Designing a minibinder against 7,8-dihydroneopterin aldolase

The starting design was a 94-residue helical minibinder that lay with its third and fourth helices against 7,8-dihydroneopterin aldolase from Actinomycetota.

Target sequence: MADLIEIKGIKSFGFHGVFESENIKGQDFFVDVLLELDLTRASVTDDVTDTVNYAEITDLVVEEITGERVALIEKLAGRIATRIKVVFPQVATVSVTVHKPQAPVSAQVKDISVTITR

Starting binder sequence: SGPSREERRRYAREIESGRGPEALAARGRELLARLERAARRASGARREVLESRVRSVRAMLGHLARLPELTEENQRIPYSQYARAYARLAQKLQ

Folding the sequences together gives this model.
Amino acid sequence: MADLIEIKGIKSFGFHGVFESENIKGQDFFVDVLLELDLTRASVTDDVTDTVNYAEITDLVVEEITGERVALIEKLAGRIATRIKVVFPQVATVSVTVHKPQAPVSAQVKDISVTITR
Amino acid sequence: SGPSREERRRYAREIESGRGPEALAARGRELLARLERAARRASGARREVLESRVRSVRAMLGHLARLPELTEENQRIPYSQYARAYARLAQKLQ
Repeated sequence: MADLIEIKGIKSFGFHGVFESENIKGQDFFVDVLLELDLTRASVTDDVTDTVNYAEITDLVVEEITGERVALIEKLAGRIATRIKVVFPQVATVSVTVHKPQAPVSAQVKDISVTITR
Repeated sequence: SGPSREERRRYAREIESGRGPEALAARGRELLARLERAARRASGARREVLESRVRSVRAMLGHLARLPELTEENQRIPYSQYARAYARLAQKLQ
């Protein structure tokens, strides 16, 4: 059974979306990250080098939301998940959820989100 | 509708402190030049990472360049996220 690191509600402003209004005006995005890895050594040594520094995860996520625009939050979530796996090869599984609560849909919704696992 | 009072105050502080959109565009152009030079000197995986960072800064500059076309909604943008992103993208350029 793998240990977990969970970072919830990473907020940043971005211009991702299929609609021109989204590309021009932008909106808030929120990202949750769940990492499965072995934390046995870190739990004993109390050494940050034996774990994944969650500050680095949050910085990476903010960079991706702020940077190059994509049409689909599926693509954004996939890009984040893949990059985390490359940067932190000790992570066995990463799940990335991208929330888009202000998405321009005709229905009244509280939230819209997509989860990609790699 | 429109920016909140708190968002307007934050925007004013960002402008006063030199963290507004024009200052961030100038900082981004400087970073872009540094990244482009580093990418030209690099090869393999390092070059690929640096070229990805170049694309990110170009996208951010593109966003900042469109701000004159926006209304008061410019004041809702938390420009500090650009400063943080630039700092991360500049890491390990030496």

From helix 3, binder A59 and M60 rested on the target's T66–E68 stretch and H63 on target F15, while L70 in the following loop touched target I24. From helix 4, binder I77, P78 and Q81 gathered around target F13, with Q81 also hydrogen-bonding to target S12, T66 and the backbone of F13. Further along, binder R88 formed a salt bridge with target E63.

All structures and outcomes here were computed, and none was measured in an experiment. Each variant changed the binder and was compared with the running best, initially the starting design.

1. R55→Q + I77→G sent computed binding sharply down. Binder R55 had only grazed target E68, whereas I77 had packed against target F13. The variant could not be placed on the target with confidence, so its contacts are unknown. Glycine removes the hydrophobic side chain and tends to destabilize a helix, making it a plausible cause, though the changes were not separated.

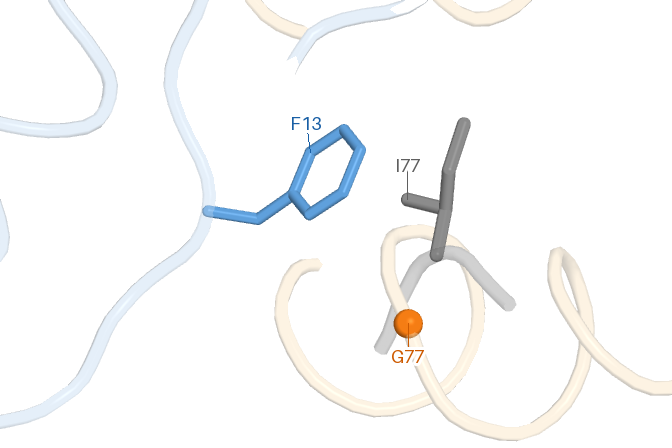
I77→G beside target F13, with the old side chain in gray, the new one in orange and target residues in blue. The close-ups each come from a single predicted structure, whose polar contacts are dashed; the text goes by what most predictions agree on, which may be fewer bonds.

2. With R66→K + Q81→Y, computed binding went down. Binder R66 had lain at the fringe, near target N23 and I24, but Q81 had hydrogen-bonded to target S12, T66 and the F13 backbone. No reliable pose emerged. A bulky tyrosine probably could not reproduce the bonding of glutamine's amide, which both donates and accepts hydrogen bonds.

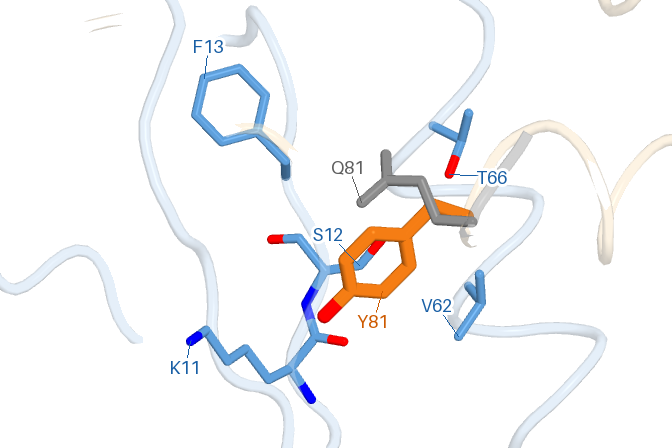
Q81→Y laid onto the earlier design's pose, with target K11, S12, F13, V62 and T66.

3. G2→L + P78→V raised computed binding and became the running best. Binder position 2 had no lasting target contact in either form. In helix 4, P78 had touched target F13, and V78 reached both F13 and F15. The pose shifted: binder S52 and R53 engaged target E64 and E63 respectively, while M60 lost its packing on target T66 and G67. Valine's broader contact with the aromatic rings is the likelier explanation, although it was not tested alone.

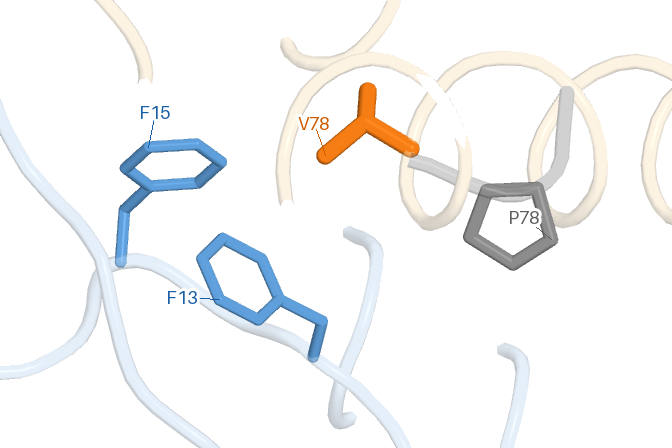
P78→V with target F13 and F15, the old binder laid onto the new pose.

4. S56→L + L70→Q lowered computed binding. In helix 3, binder S56 had rested on target G67, and leucine lay against target E63 and T66 instead. In the loop, Q70 hydrogen-bonded to the backbone of target I24 and K25 but gave up leucine's contact with target F15. The salt bridge from binder R53 to target E63 also disappeared. The new bonds apparently did not repay these losses.

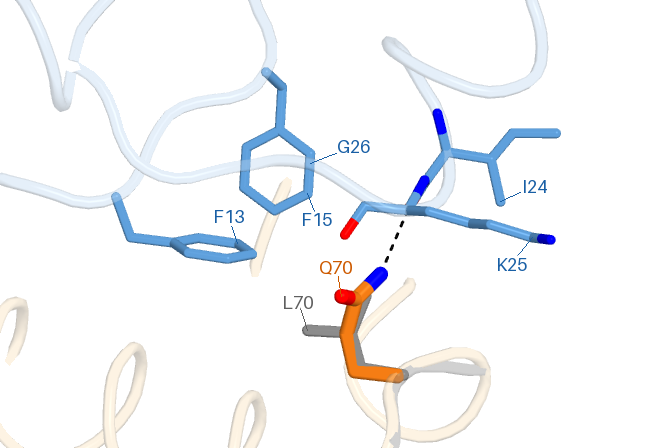
L70→Q among target F13, F15, I24, K25 and G26.

5. H63→L alone brought computed binding down. Both side chains packed on target F15 from helix 3, and binder N74 even gained a hydrogen bond to the backbone of target K25. The contacts do not explain the decline, though histidine's flat, polar ring may suit this spot better than an aliphatic group.

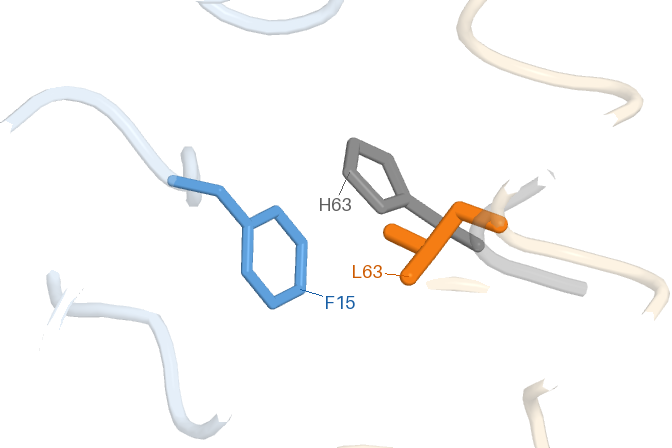
H63→L next to target F15.

6. On changing M60→Q, computed binding went up, and the variant became the running best. In the shifted pose, this helix 3 methionine had scarcely reached target T66. Glutamine both packed against it and hydrogen-bonded to it, suggesting that an amide is a better partner for this polar threonine. Nearby, binder S56 gained a hydrogen bond to the backbone of target E63, and Y82 settled against target T66.

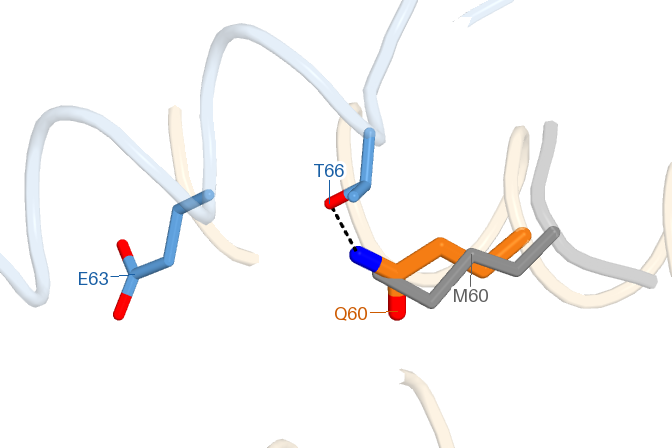
M60→Q with target E63 and T66.

7. N74→S + R88→L reduced computed binding. Both positions lie in helix 4. Binder N74 had packed on target F13, which the shorter serine only brushed. R88, by now paired with target D59, gave way to a leucine that could form no salt bridge and hardly reached the aspartate. Either loss could account for the result.

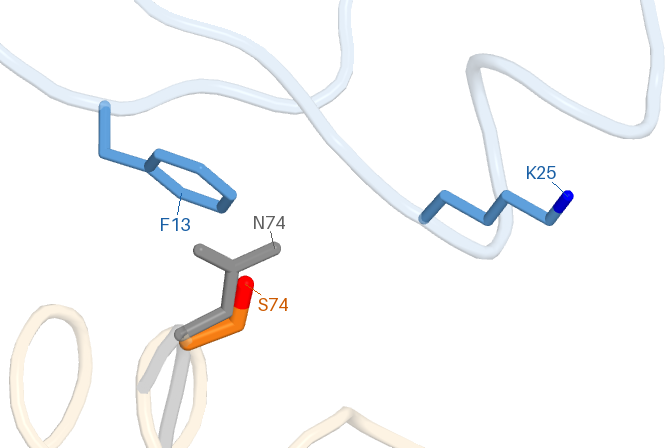
N74→S near target F13 and K25.

8. A45→V left computed binding about the same. In helix 3, the larger valine turned a glancing contact with target V86 into real packing, while binder K92 lost contact with target D59. The extra hydrophobic contact at this edge brought no net benefit, and the change was not kept.

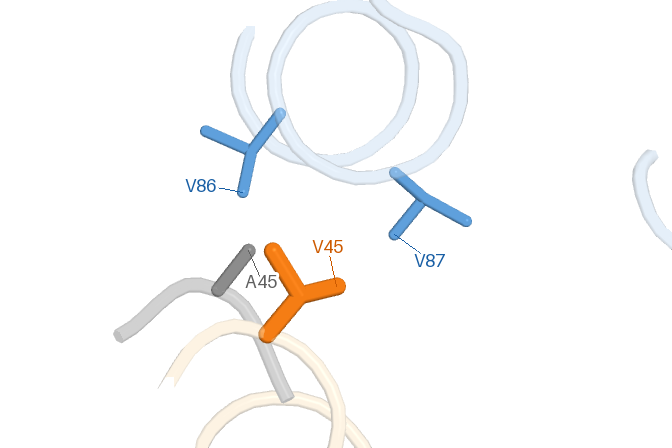
A45→V facing target V86 and V87.

9. R66→K + L70→M made little difference to computed binding, and the running best stood. Binder K66 lost arginine's faint contact with target N23 and I24. M70 let go of target K25 but still packed on F15, suggesting that another sizeable hydrophobic side chain can do leucine's main job.

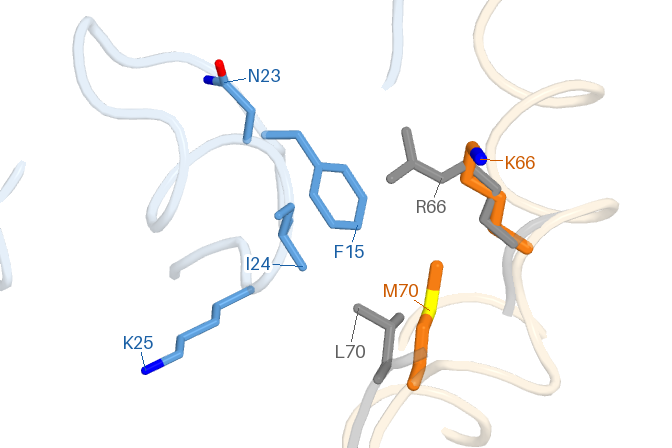
L70→M and R66→K with target F15, N23, I24 and K25.

10. After A59→G + L67→W, computed binding went up, and both helix 3 changes were carried forward. Binder A59 had packed on target G67, whereas glycine only skimmed G67 and E68. Neither leucine nor tryptophan at binder position 67 held a steady target contact. Elsewhere, binder H63 gained a hydrogen bond to the backbone of target G67, and E48 came to rest on target V86. Removing the methyl group may have let the helix settle against the target loop, but an indirect effect of tryptophan is also possible.

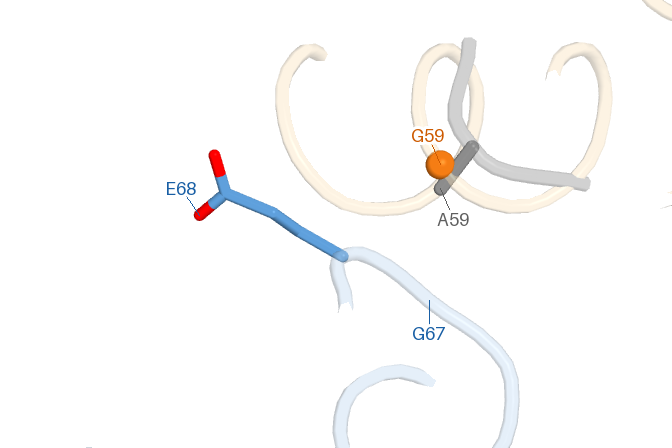
A59→G opposite target G67 and E68.

11. H63→V + R88→H took computed binding down. Binder V63 still packed on target F15, but its side chain could not replace histidine's hydrogen bond to the target G67 backbone. H88 touched and hydrogen-bonded to target D59 in place of arginine's salt bridge. Each change removed a polar interaction, and either may have mattered.

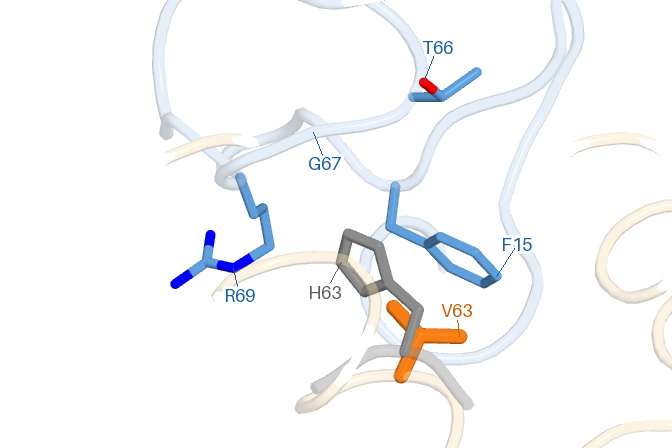
H63→V with target F15, T66, G67 and R69.

12. R88→Y on its own lowered computed binding. Tyrosine lay against target D59 but had no positive charge to pair with it, and binder Q60 lost its packing on target T66. Leucine, histidine and tyrosine at binder position 88 had now all appeared in declines, which points to the salt bridge as the useful feature.

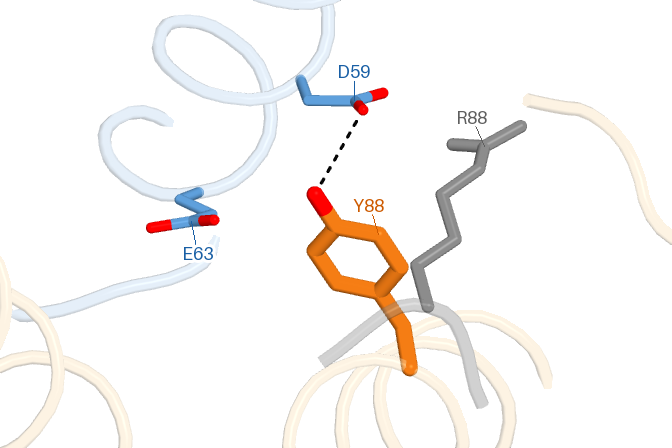
R88→Y beside target D59 and E63.

13. A45→V, tried on the newer running best, produced no clear change in computed binding. Valine again packed on target V86, while this time binder Q81 lost its packing on target T66. As before, an added contact came with a loss elsewhere, and alanine stayed.

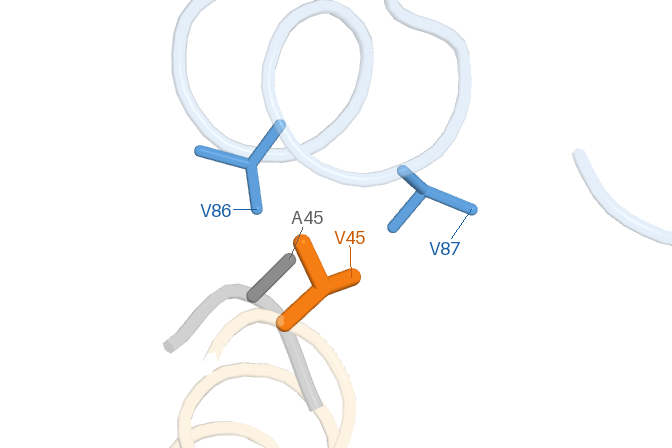
A45→V with target V86 and V87.

14. Computed binding went down with R66→K + N74→E. Binder K66 remained marginal, just brushing target N23. E74 kept the packing on target F13 and formed a salt bridge with target K25, but lost asparagine's hydrogen bond to the K25 backbone. Binder Y82 also lost its bond to the target T66 backbone. Since R66→K had been tolerated in variant 9, the longer glutamate is the likelier cause despite its favorable charge.

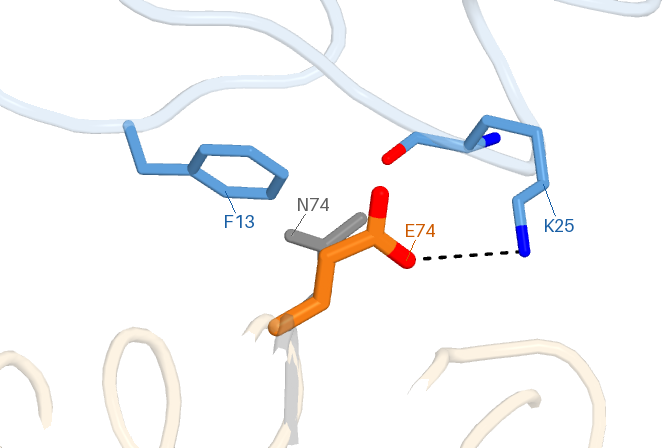
N74→E with target F13 and K25.

15. E48→D left computed binding essentially level and was not adopted. In helix 3, binder E48 had packed on target V86, which the shorter aspartate hardly reached. Like the A45→V variants, this suggests that contact with V86 contributes little.

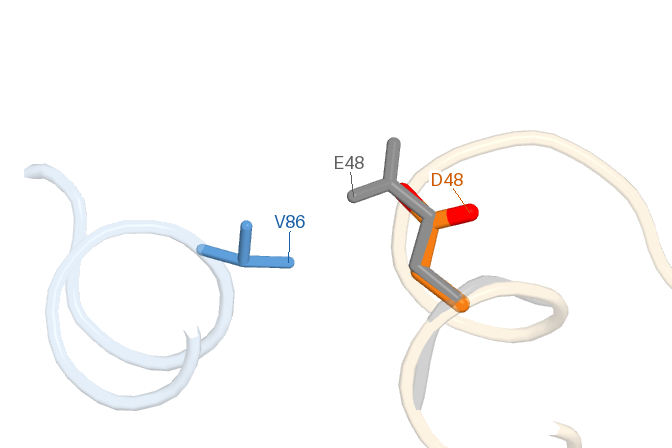
E48→D near target V86.

16. Q60→L + I77→V drove computed binding far down. Binder L60 still packed on target T66 but could not hydrogen-bond to it, and Y82 lost both its packing and its backbone bond there. The smaller V77 remained against target F13. Disruption around T66 fits the earlier gain from glutamine, although thinner coverage of F13 may have added to the fall.

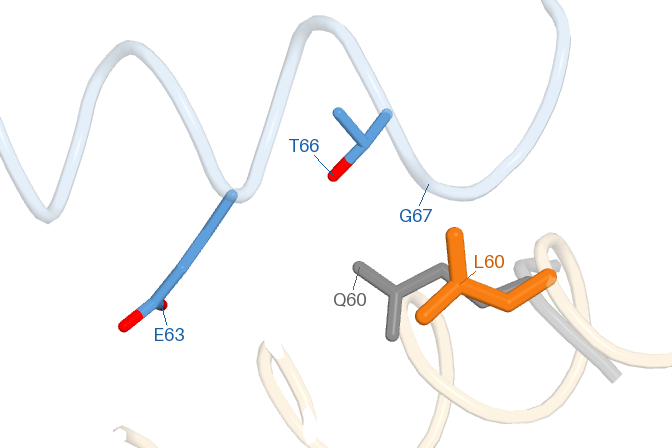
Q60→L with target E63, T66 and G67.

17. L70→A caused computed binding to go down. Leucine had reached from the binder's loop to target F15, whereas alanine made no lasting target contact. Binder S56 and Q60 also lost packing on target E63 and T66 respectively. Together with the glutamine and methionine variants, this suggests that position 70 needs enough hydrophobic bulk to reach F15.

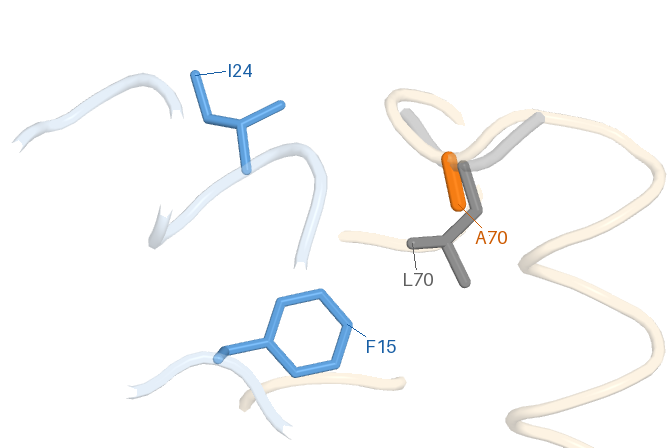
L70→A near target F15 and I24.

18. S52→N + G59→R sent computed binding steeply down. In helix 3, binder S52 had packed on target R83, and G59 had faced target G67 and E68. The variant yielded no trustworthy pose. Arginine may have been too large for a spot that had held only alanine or glycine, even with an acidic residue nearby, but asparagine's share is unknown.

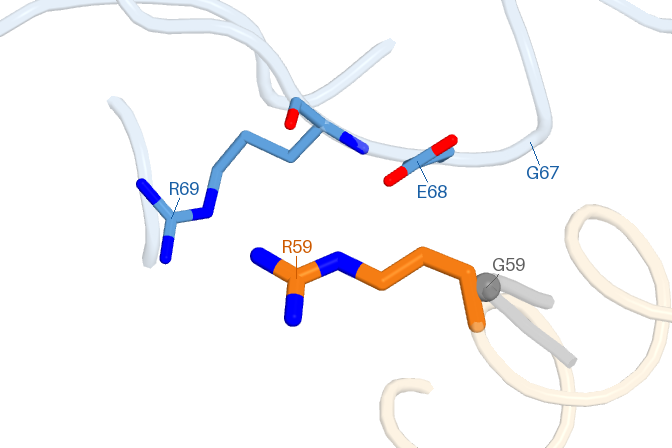
G59→R with target G67, E68 and R69.

19. With N74→D, computed binding stayed about the same, and asparagine was retained. Aspartate kept the packing on target F13, formed a salt bridge with target K25 and hydrogen-bonded to the backbone of target G26 instead of K25. Binder R66 also gained a salt bridge with target E20. The added charge pairs gave no net gain, but unlike glutamate, aspartate preserved asparagine's length and a backbone bond, which may be why it was tolerated.

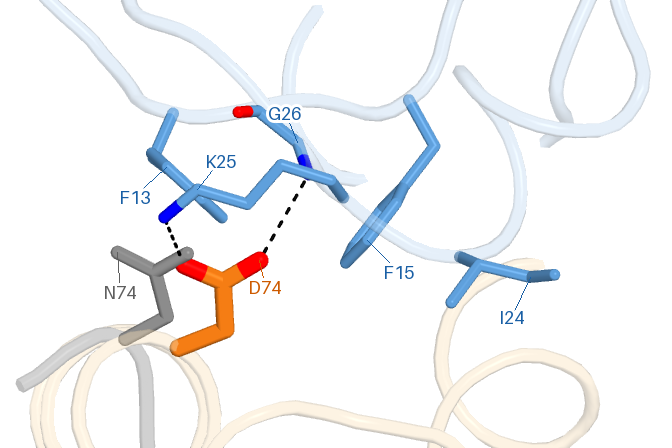
N74→D among target F13, F15, I24, K25 and G26.

The best design overall was variant 10, carrying G2→L + A59→G + M60→Q + L67→W + P78→V. Its computed binding was far above that of the starting design, and its interface was predicted with confidence.

Final binder sequence: SLPSREERRRYAREIESGRGPEALAARGRELLARLERAARRASGARREVLESRVRSVRGQLGHLARWPELTEENQRIVYSQYARAYARLAQKLQ

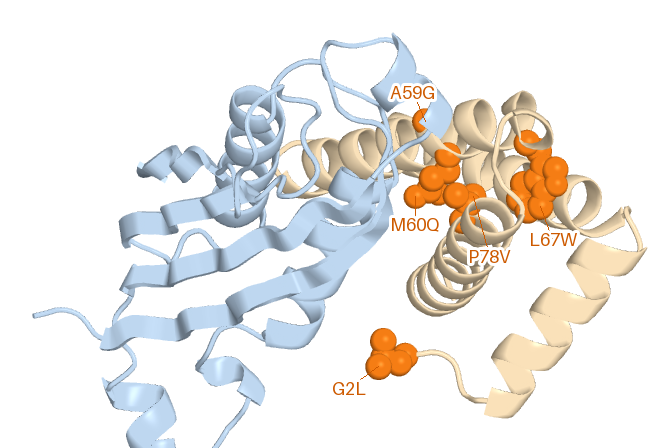
The whole final complex, with the target in pale blue, the binder in pale orange and side chains that differ from the start as orange spheres.

The predictions favor a binder that covers target F13 and F15 with hydrophobic side chains: isoleucine at binder position 77, valine at 78 and leucine or methionine at 70, with asparagine or aspartate alongside at 74. Around target S12, T66 and G67, they favor side chains that both pack and hydrogen-bond, namely binder Q60, H63, Q81 and Y82. The evidence is most direct for Q60, H63 and L70, each of which was tested by a single change.

The predictions also favor arginine at binder position 88, paired with target D59, and, less certainly, a very small residue at binder position 59, facing target G67 and E68. They argue against replacing Q60, H63 or R88 with uncharged hydrophobic side chains, shortening L70 to alanine and, judging from paired changes, trimming I77 or adding bulk at binder positions 59 and 81. Extra packing on target V86 and a salt bridge to target K25 offered no predicted advantage.